The target is a bacterial phosphoesterase, or possibly one domain of it. Its site combines a short helical stretch, neighbouring strands and the loops around them, offering both hydrophobic side chains and exposed backbone to a minibinder of 63 residues.

Target sequence: MLLGIISDTHLGPPIGAGLPDWIGEAFAGVDLILHAGDIESDGLLLELEAIAPVQAVRGNCDVDLPALPITRAIPVPGYGLILMAHRPDDALRSLMTGVRGIIHGHTHRAEFRTHTTPWVLNPGSPTKPRGGGKPSVALLTVIGEEVQAAFRFRPGSADE

Starting binder: MEYEELKEALVELARRQGINPEDFRRDLSAEELALRLAAMINMYGDDTEEFEEVLERYRRRNR

Structure prediction before any mutation:
């Protein structure tokens, strides 16, 4: 199962809803897209839905998207549950038996930490990275009991 | 003993990170405490060796 993981896009309606081409290319062929919040636009969700089914949670800046849940538990057949929340503390409050991994946003820092189980993945921000990071999204591959993450970066951001 | 050790570790790591320890309701099971401790180690993993030892002892005994 191949998942496209994105967060903190911050693409509000007044600026236009177009999904940057590099994200569409990065997510080509994924089975499911997970958006960990701070979306700001229904238009962005519609663009992502054109690639694959989308599940999203509400971030701090999503005041106009009140229908989005604060957390989601995503079942991955043969693997277990992935818990998604925008904020780490909301994920911690909602943790339950069967969760193998946590996806969150909020910090705009791309990180994948597997020191313990559940693992923790933040895809960073494709528009507003923090901490000296590059604009990013993530791909998560789940095969049997194994999980692998790979970050994808906006072209030209890796070099000066 | 294991339960109280897990709870004390979780509360201490939460306080270090500015997370309200009352978010960990007293009706949590030992496994639910262990999940939260494990998650916080991954989320905030600086100077966490003492908490990792607590978690590892629990998981070794409860495989």
């Amino acid at each position: 199962m191949l998942l496209g993981i994105i967060s903190d896009t911050h693409l509000g309606p007044p600026i236009g809803a177009g999904l940057p081409d590099w994200i569409g290319e990065a997510f080509a062929g994924v089975d499911l897209i997970l958006h960990a919040g701070d979306i700001e636009s229904d238009g962005l969700l519609l663009e992502l839905e054109a690639i694959a089914p989308v599940q999203a949670v509400r971030g701090n800046c999503d005041v106009d998207l009140p229908a989005l849940p604060i957390t989601r538990a995503i079942p991955v057949p043969g693997y277990g549950l992935i818990l998604m929340a925008h904020r780490p503390d909301d994920a911690l409050r909602s943790l339950m038996t069967g969760v193998r991994g946590i996806i969150h946003g909020h910090t705009h820092r791309a990180e994948f930490r597997t020191h313990t189980t559940p693992w923790v993945l933040n895809p960073g921000s494709p528009t507003k990275p923090r901490g000296g990071g590059k604009p990013s999204v993530a791909l998560l591959t789940v095969i049997g009991e194994e999980v692998q993450a790979a970050f994808r970066f906006r072209p030209g951001s890796a070099d000066e | 003993m294991e339960y109280e050790e897990l709870k004390e570790a979780l509360v201490e790591l939460a306080r270090r990170q500015g997370i309200n320890p009352e978010d960990f309701r007293r009706d949590l099971s030992a496994e639910e405490l262990a999940l939260r401790l494990a998650a916080m180690i991954n989320m905030y993993g600086d100077d966490t060796e003492e908490f990792e030892e607590v978690l590892e002892r629990y998981r070794r005994r409860n495989r």

Nobody has measured binding here: every structure and outcome comes from a computer prediction.

The binder's second helix lies across the site, reaching target L92 and R93 on the helical side, I102 and V120 in the strands, and the loop from H115 to P118. Its third helix also meets that loop. All mutations are in the binder, and residues numbered 88 or higher belong to the target. Each mutant is compared with its parent, the best design so far, initially the starting binder.

What happens with A38L, I41R, N42W and Y44V together?

Prediction: The mutant ranks far lower than the parent and cannot be placed reliably on the target. In the parent, N42 on the second helix hydrogen-bonds to the backbone of target R113, H115, T116 and P118. A bulky tryptophan is unlikely to reproduce that small amide's network, though any of the four mutations may contribute. None is kept.

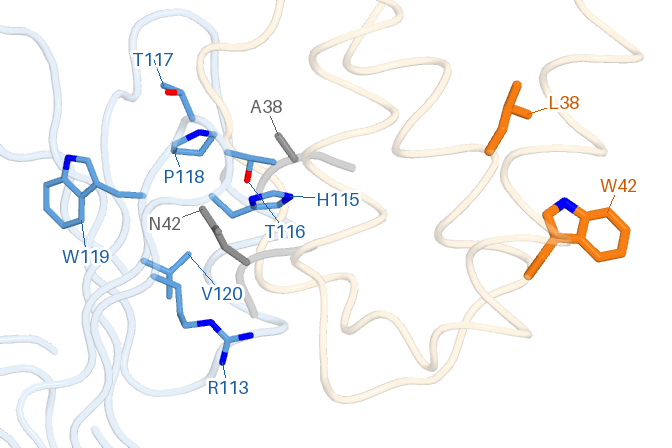
N42W and A38L are overlaid on the parent's pose near target R113, T116 and P118, with old side chains gray, new ones orange and target residues blue. Here and below, any dashes link polar atoms that lie close in one sampled model; the discussion ignores those that don't recur across predictions.

How does the binder fare with L35V, A38G, N42S and Y44F?

Prediction: Modelled affinity falls steeply, leaving no dependable pose, and the parent stays. Serine is polar but probably too short to span the partners of N42. Binder A38 bonds to target T116 through its backbone, which glycine retains, but glycine may loosen the helix presenting it.

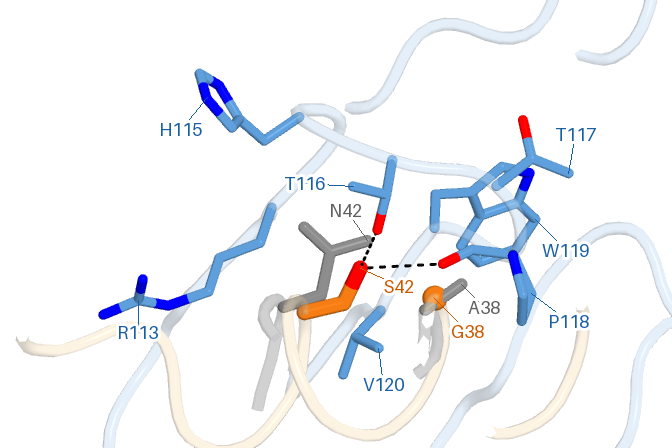
N42S and A38G are shown beside target R113 and the loop from H115 to P118.

What about D23Q, N42T, Y44M and E52N?

Prediction: This set scores far below the parent and is dropped, with no trustworthy complex to inspect. It removes the charge with which binder loop residue D23 pairs with target R93, and shortens E52, the third helix's hydrogen-bond partner for target H115. With the N42 amide also gone, several polar links may fail together.

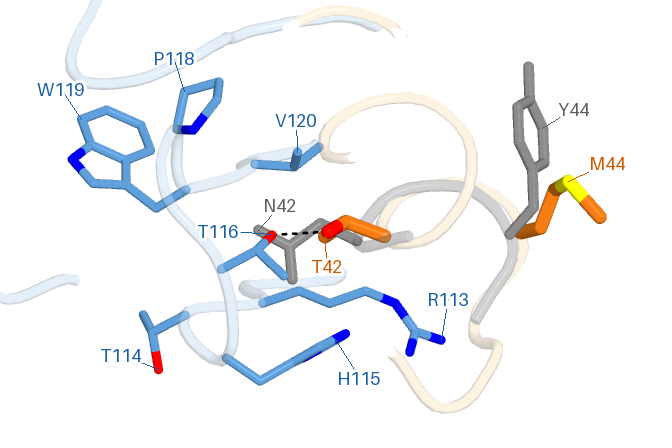
N42T and Y44M appear with target R113, H115, T116 and V120.

Suppose the mutations are I19F, L35M, R36I and I41P: what follows?

Prediction: They are predicted to be severely damaging, and the binder's placement becomes uncertain. The parent's R36 hydrogen-bonds to the backbone of target L92, R93 and L95, which an isoleucine side chain cannot do. Proline may also distort the second helix where I41 rests against target T116. The parent stands.

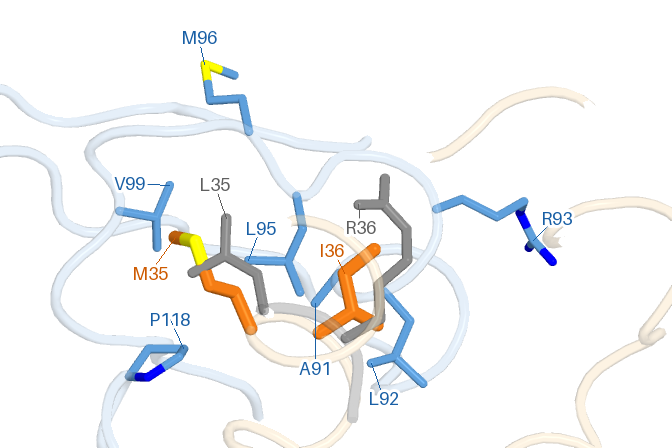
R36I and L35M are superimposed on the parent's pose by target L92, R93 and L95.

What do two valines, A38V and M43V, do?

Prediction: Computed affinity drops sharply, no clear pose emerges, and neither is retained. Binder M43 reaches into a hydrophobic pocket formed by target P88, L92, I102 and V120. Valine probably lacks that reach, and its branching close to the backbone suits a helix poorly at either position.

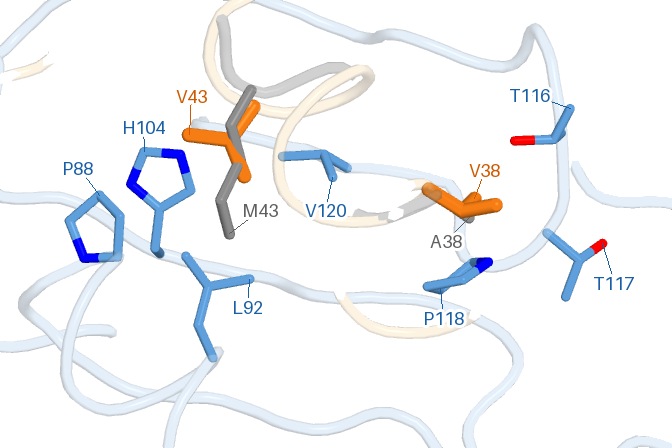
M43V and A38V are drawn with target P88, L92, T116 and V120.

Where does a mutant carrying L35A, R36Q, N42D and M43A rank?

Prediction: It ranks much lower, without a credible docking arrangement, and is discarded. Aspartate has the shape of N42 but lacks its side-chain hydrogen-bond donor, a likely mismatch for target backbone carbonyls. Alanine would also leave the M43 pocket largely empty, so the causes cannot be separated.

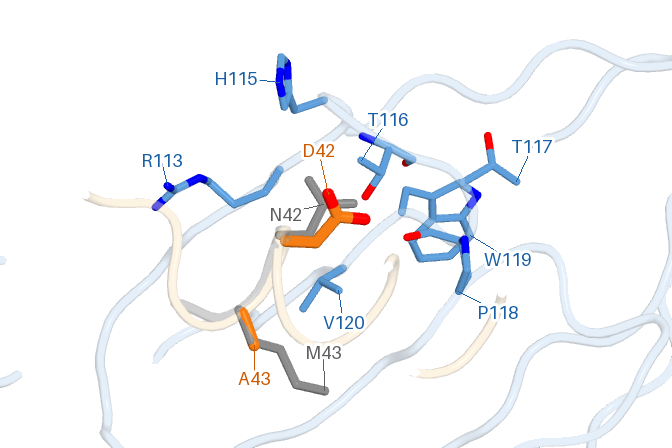
N42D and M43A are laid onto the parent's pose near target R113, T116 and V120.

And if the mutations are just E31K and N42S?

Prediction: The pair is predicted to diminish binding greatly, with no reliable pose, so the parent remains. Binder E31 only grazes target T97, whereas N42 is closely engaged with the loop around target T116. That makes serine the likelier cause, although the charge reversal is not tested alone.

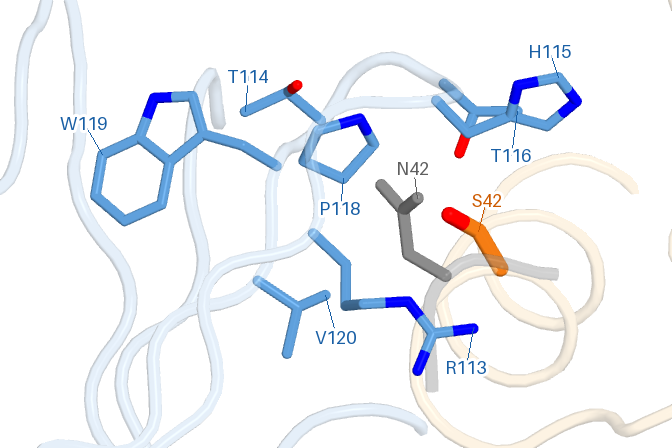
N42S is overlaid on the parent's pose beside target R113, H115, T116 and P118.

What comes of L35Y with I41H?

Prediction: The mutant scores well below the parent, lacks a convincing position on the target, and is set aside. Binder L35 lightly brushes target L95, M96, T97, V99 and P118, where tyrosine may be too large. Histidine may also be a poorer partner than I41 for the methyl group of target T116.

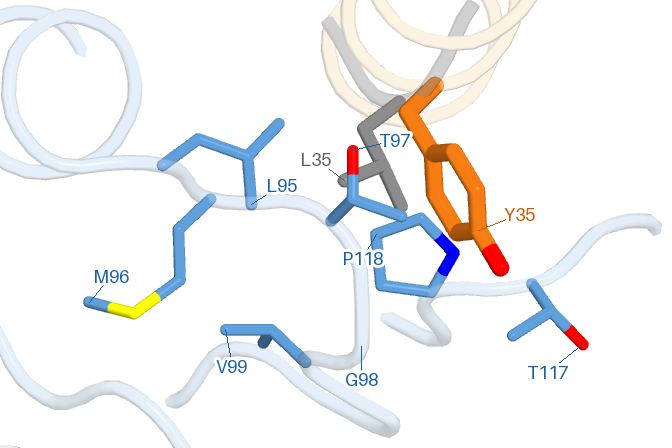
L35Y is shown among target L95, M96, T97, V99 and P118.

How do the neighbouring mutations N42E and M43L affect the design?

Prediction: Expected affinity falls a long way, and the complex is too uncertain to read. Glutamate brings extra length and a negative charge to the target backbone that N42 bonds with. Leucine remains hydrophobic, but may fit the pocket by target V120 differently from flexible methionine. Neither carries forward.

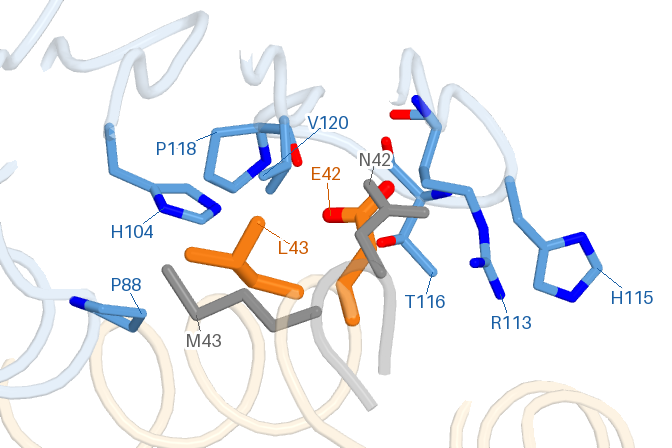
N42E and M43L are placed on the parent's pose with target P88, R113, T116 and V120.

What is the effect of A38K and L55I?

Prediction: The mutant ranks lower and is not kept. K38 preserves the backbone hydrogen bond to target T116 and also leans against it, but I55 on the third helix loses leucine's contact there. Binder L35 and A39 gain packing, while D23 stops packing against target R93, and the bonds from R36 to the R93 backbone and R59 to the T117 backbone disappear. These losses seem to outweigh the gains.

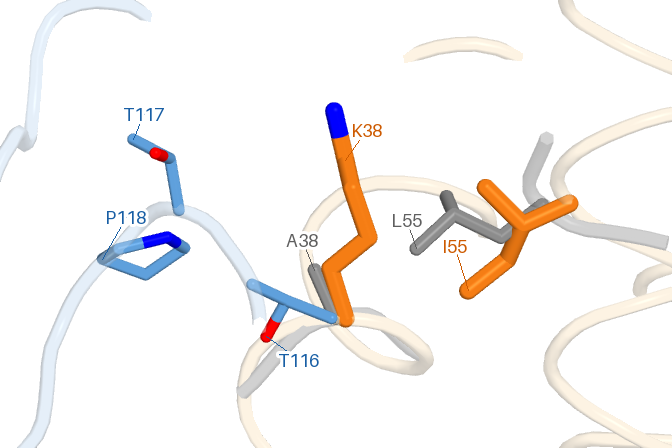
A38K and L55I appear alongside target T116, T117 and P118.

What should we expect from L35A, N42T, G45S and R59Y?

Prediction: The combination is predicted to be highly damaging, with no settled pose, and the parent continues. Threonine again replaces the N42 amide, while tyrosine probably cannot reproduce the bond from R59 to the backbone of target T117. Both could weaken the hold on the same target loop.

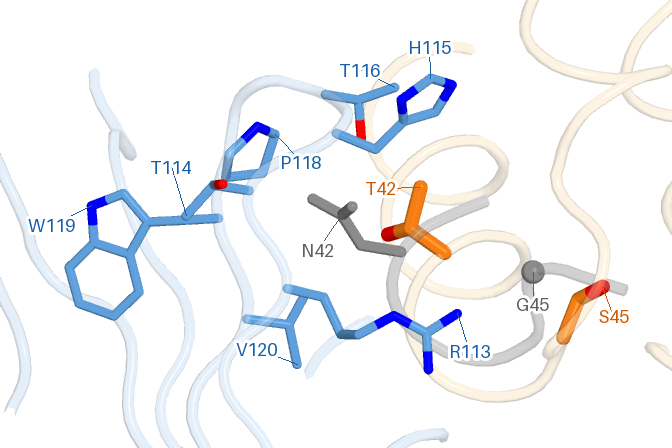
N42T and G45S are superimposed on the parent's pose near target R113, H115 and T116.

How does E31Q with N42I compare?

Prediction: It scores far below the parent, cannot be positioned with confidence, and is dropped. Isoleucine is close to asparagine in size, but its side chain cannot hydrogen-bond to the target backbone. Since binder E31 is peripheral, the result again points toward the amide at position 42.

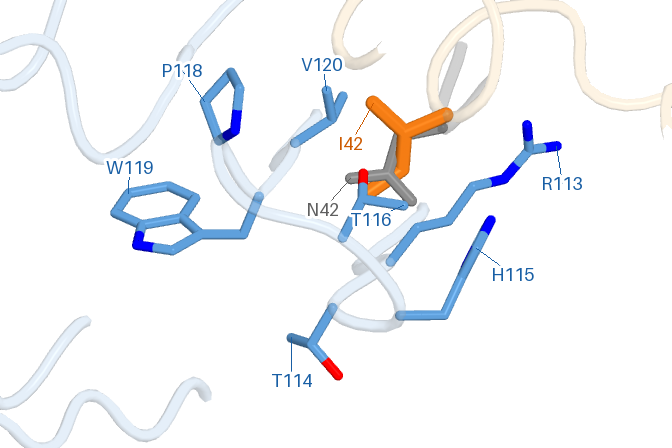
N42I is drawn with target R113, H115, T116 and P118.

What happens with E12S, F24Y, M43F and G45P?

Prediction: Modelled affinity rises, and this mutant becomes the parent with all four mutations. F43 keeps methionine's contacts with target P88, L92, I102 and V120 and adds H104, suggesting that the ring fills the pocket more fully. In the following loop, P45 rests against target R113, which glycine only skimmed. The backbones of N42 and F43 gain hydrogen bonds to R113, although R36 loses its bond to target R93. Y24 just brushes target L92 and S12 makes no lasting contact, so F43 and P45 are the likelier contributors, though neither is isolated.

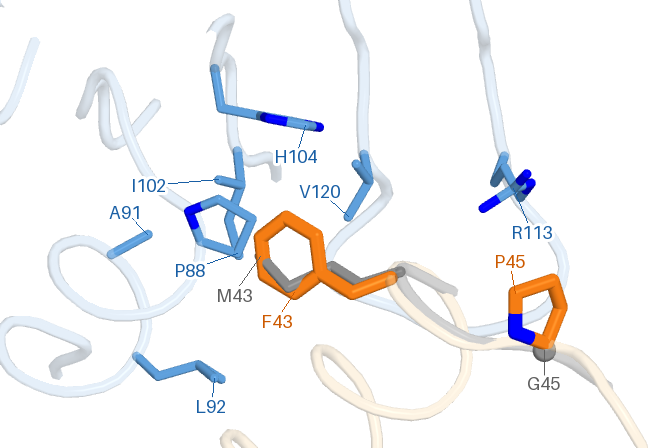
M43F and G45P are shown with target P88, L92, I102, H104, R113 and V120.

Where do E31F, R36L, F43M and L55Y leave the design?

Prediction: It ranks lower, so the parent is retained. F31 settles against target T97, Y55 still meets T116, and L36 lies against L92 and L95 without arginine's hydrogen bonds. M43 touches the same pocket residues as phenylalanine but loses the backbone bond to target R113, and R59 loses its bond to T117. Added packing apparently does not repay the missing polar links.

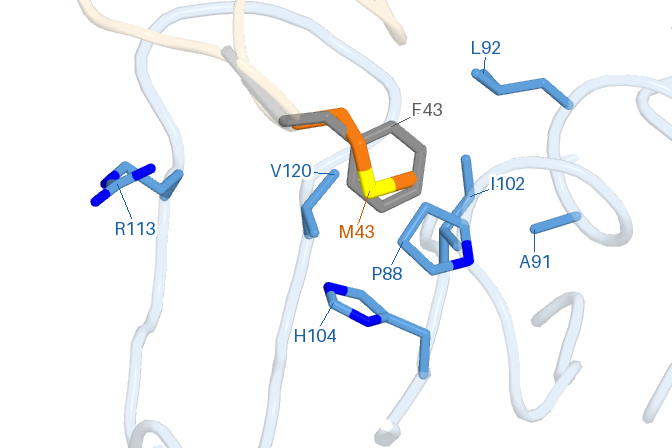
F43M appears among target P88, L92, I102, H104 and V120.

What if the parent receives F43L and R59I?

Prediction: The pair is predicted to diminish binding sharply, and is not adopted. The binder shifts, with L43 reaching only target P88 and V120 and no longer bonding to R113. I59 loses the link to the target T117 backbone, and L55 comes away from T116. An underfilled pocket and a released third helix could both contribute.

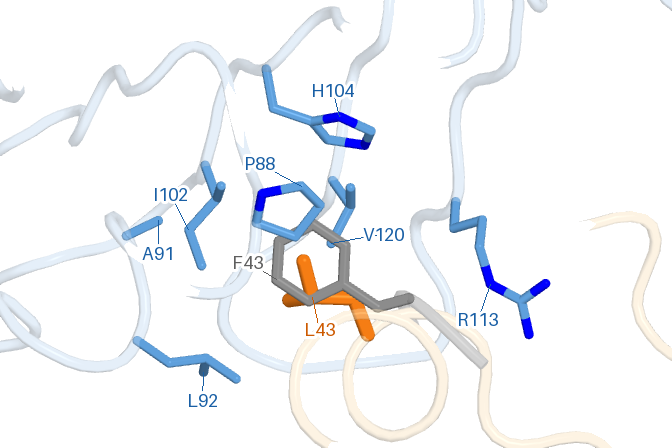
F43L is displayed with target P88, L92, I102, R113 and V120.

How does the design respond to M1S and I19M?

Prediction: It scores above the parent and replaces it, carrying both mutations forward. In a binder loop, I19 only grazes target D89, whereas the longer, flexible M19 lies against target L92, plausibly extending the hydrophobic cover provided by M40 and F43. R36 also regains its bond to the target R93 backbone. Position 1 has no persistent contact before or after, making M19 the more likely source.

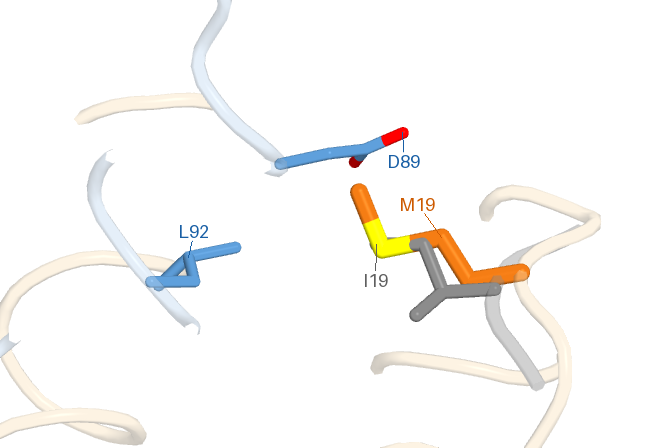
I19M is shown next to target D89 and L92.

What do two phenylalanines, L13F and Y44F, do?

Prediction: They are predicted to be tolerated, ranking about level with the parent, which stays. Position 13 on the first helix makes no stable target contact, and position 44 only skims target P88 with or without its hydroxyl. Elsewhere, new packing against target D89, R93 and L95 may offset the loss of binder L55's contact with T116.

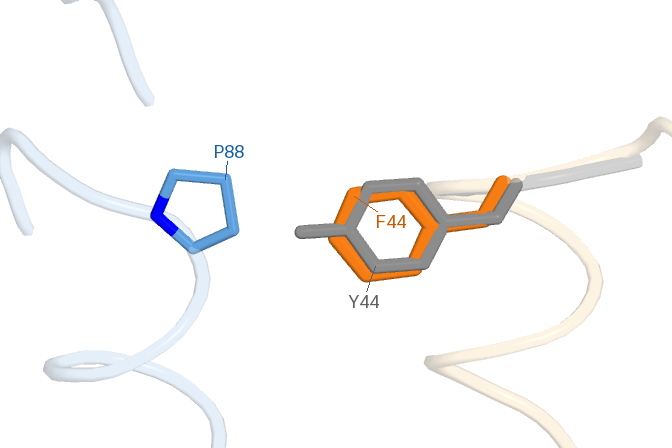
Y44F is drawn beside target P88.

What results from D23E, L35I, A38M and N42F?

Prediction: Computed affinity falls heavily, the pose is unreliable, and the mutant is discarded. Glutamate preserves the charge that D23 offers target R93, but phenylalanine cannot supply the side-chain hydrogen bonds of N42. That loss is a plausible cause, with possible crowding near target T116 from M38.

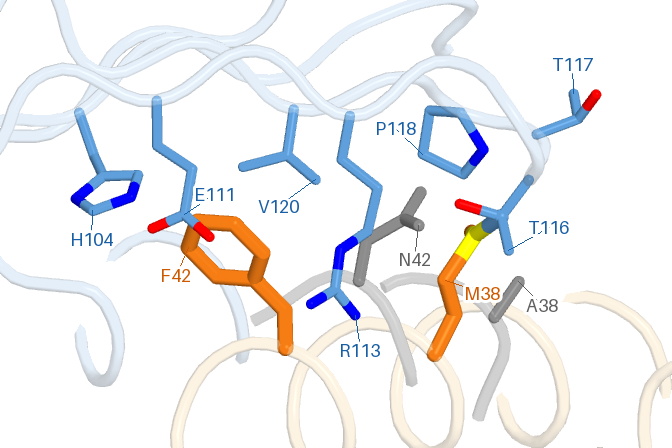
N42F and A38M appear with target H104, R113, T116 and V120.

How does a mutant with R36K and M40S fare?

Prediction: It ranks far lower, with no dependable placement, and the parent holds. Lysine keeps the charge of R36 but lacks the broad guanidinium group suited to bridging the backbone of target L92, R93 and L95. Serine gives up the hydrophobic side chain that M40 lays against L92. Either loss, or both, could explain the result.

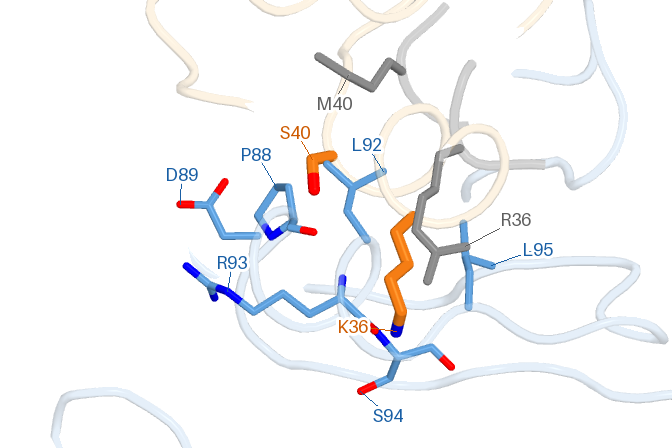
R36K and M40S are overlaid on the parent's pose near target L92, R93 and L95.

The best design overall carries M1S, E12S, I19M, F24Y, M43F and G45P. It ranks higher than the starting binder, and its interface is predicted with confidence.

Final binder: SEYEELKEALVSLARRQGMNPEDYRRDLSAEELALRLAAMINFYPDDTEEFEEVLERYRRRNR

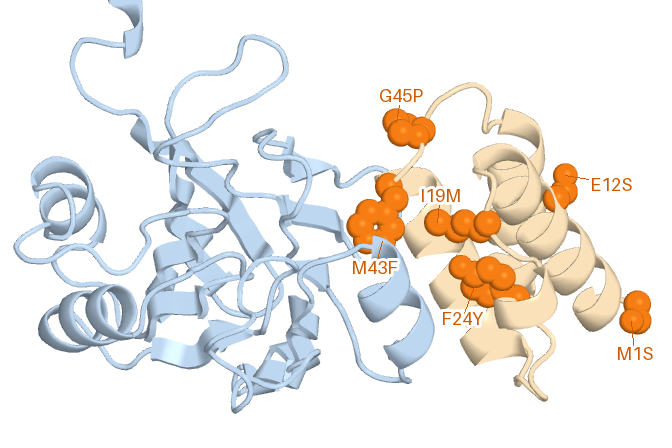
The whole final complex shows the target in pale blue and the binder in pale orange, with side chains that differ from the start as orange spheres.

What, then, does this target want from a binder? The predictions favor a helix that bonds to exposed target backbone while filling the adjacent hydrophobic pocket. That means asparagine at binder position 42 for the backbone around target T116, arginine at 36 for the backbone around target R93, and a large hydrophobic side chain at 43, with phenylalanine in the best designs.

Around this core, the favored design covers target L92 with methionines at 19 and 40, meets R113 with proline at 45, and surrounds T116 with small A38 and hydrophobic I41 and L55. Binder D23, E52 and R59 supply polar links to target R93, H115 and T117, respectively.

The predictions argue against replacing N42 or R36, putting a shorter aliphatic residue at 43, introducing glycine or proline within the second helix, or trading hydrogen bonds for extra packing. Every mutant combines mutations, so these preferences are inferred from patterns, the most repeated being to keep the amide at position 42.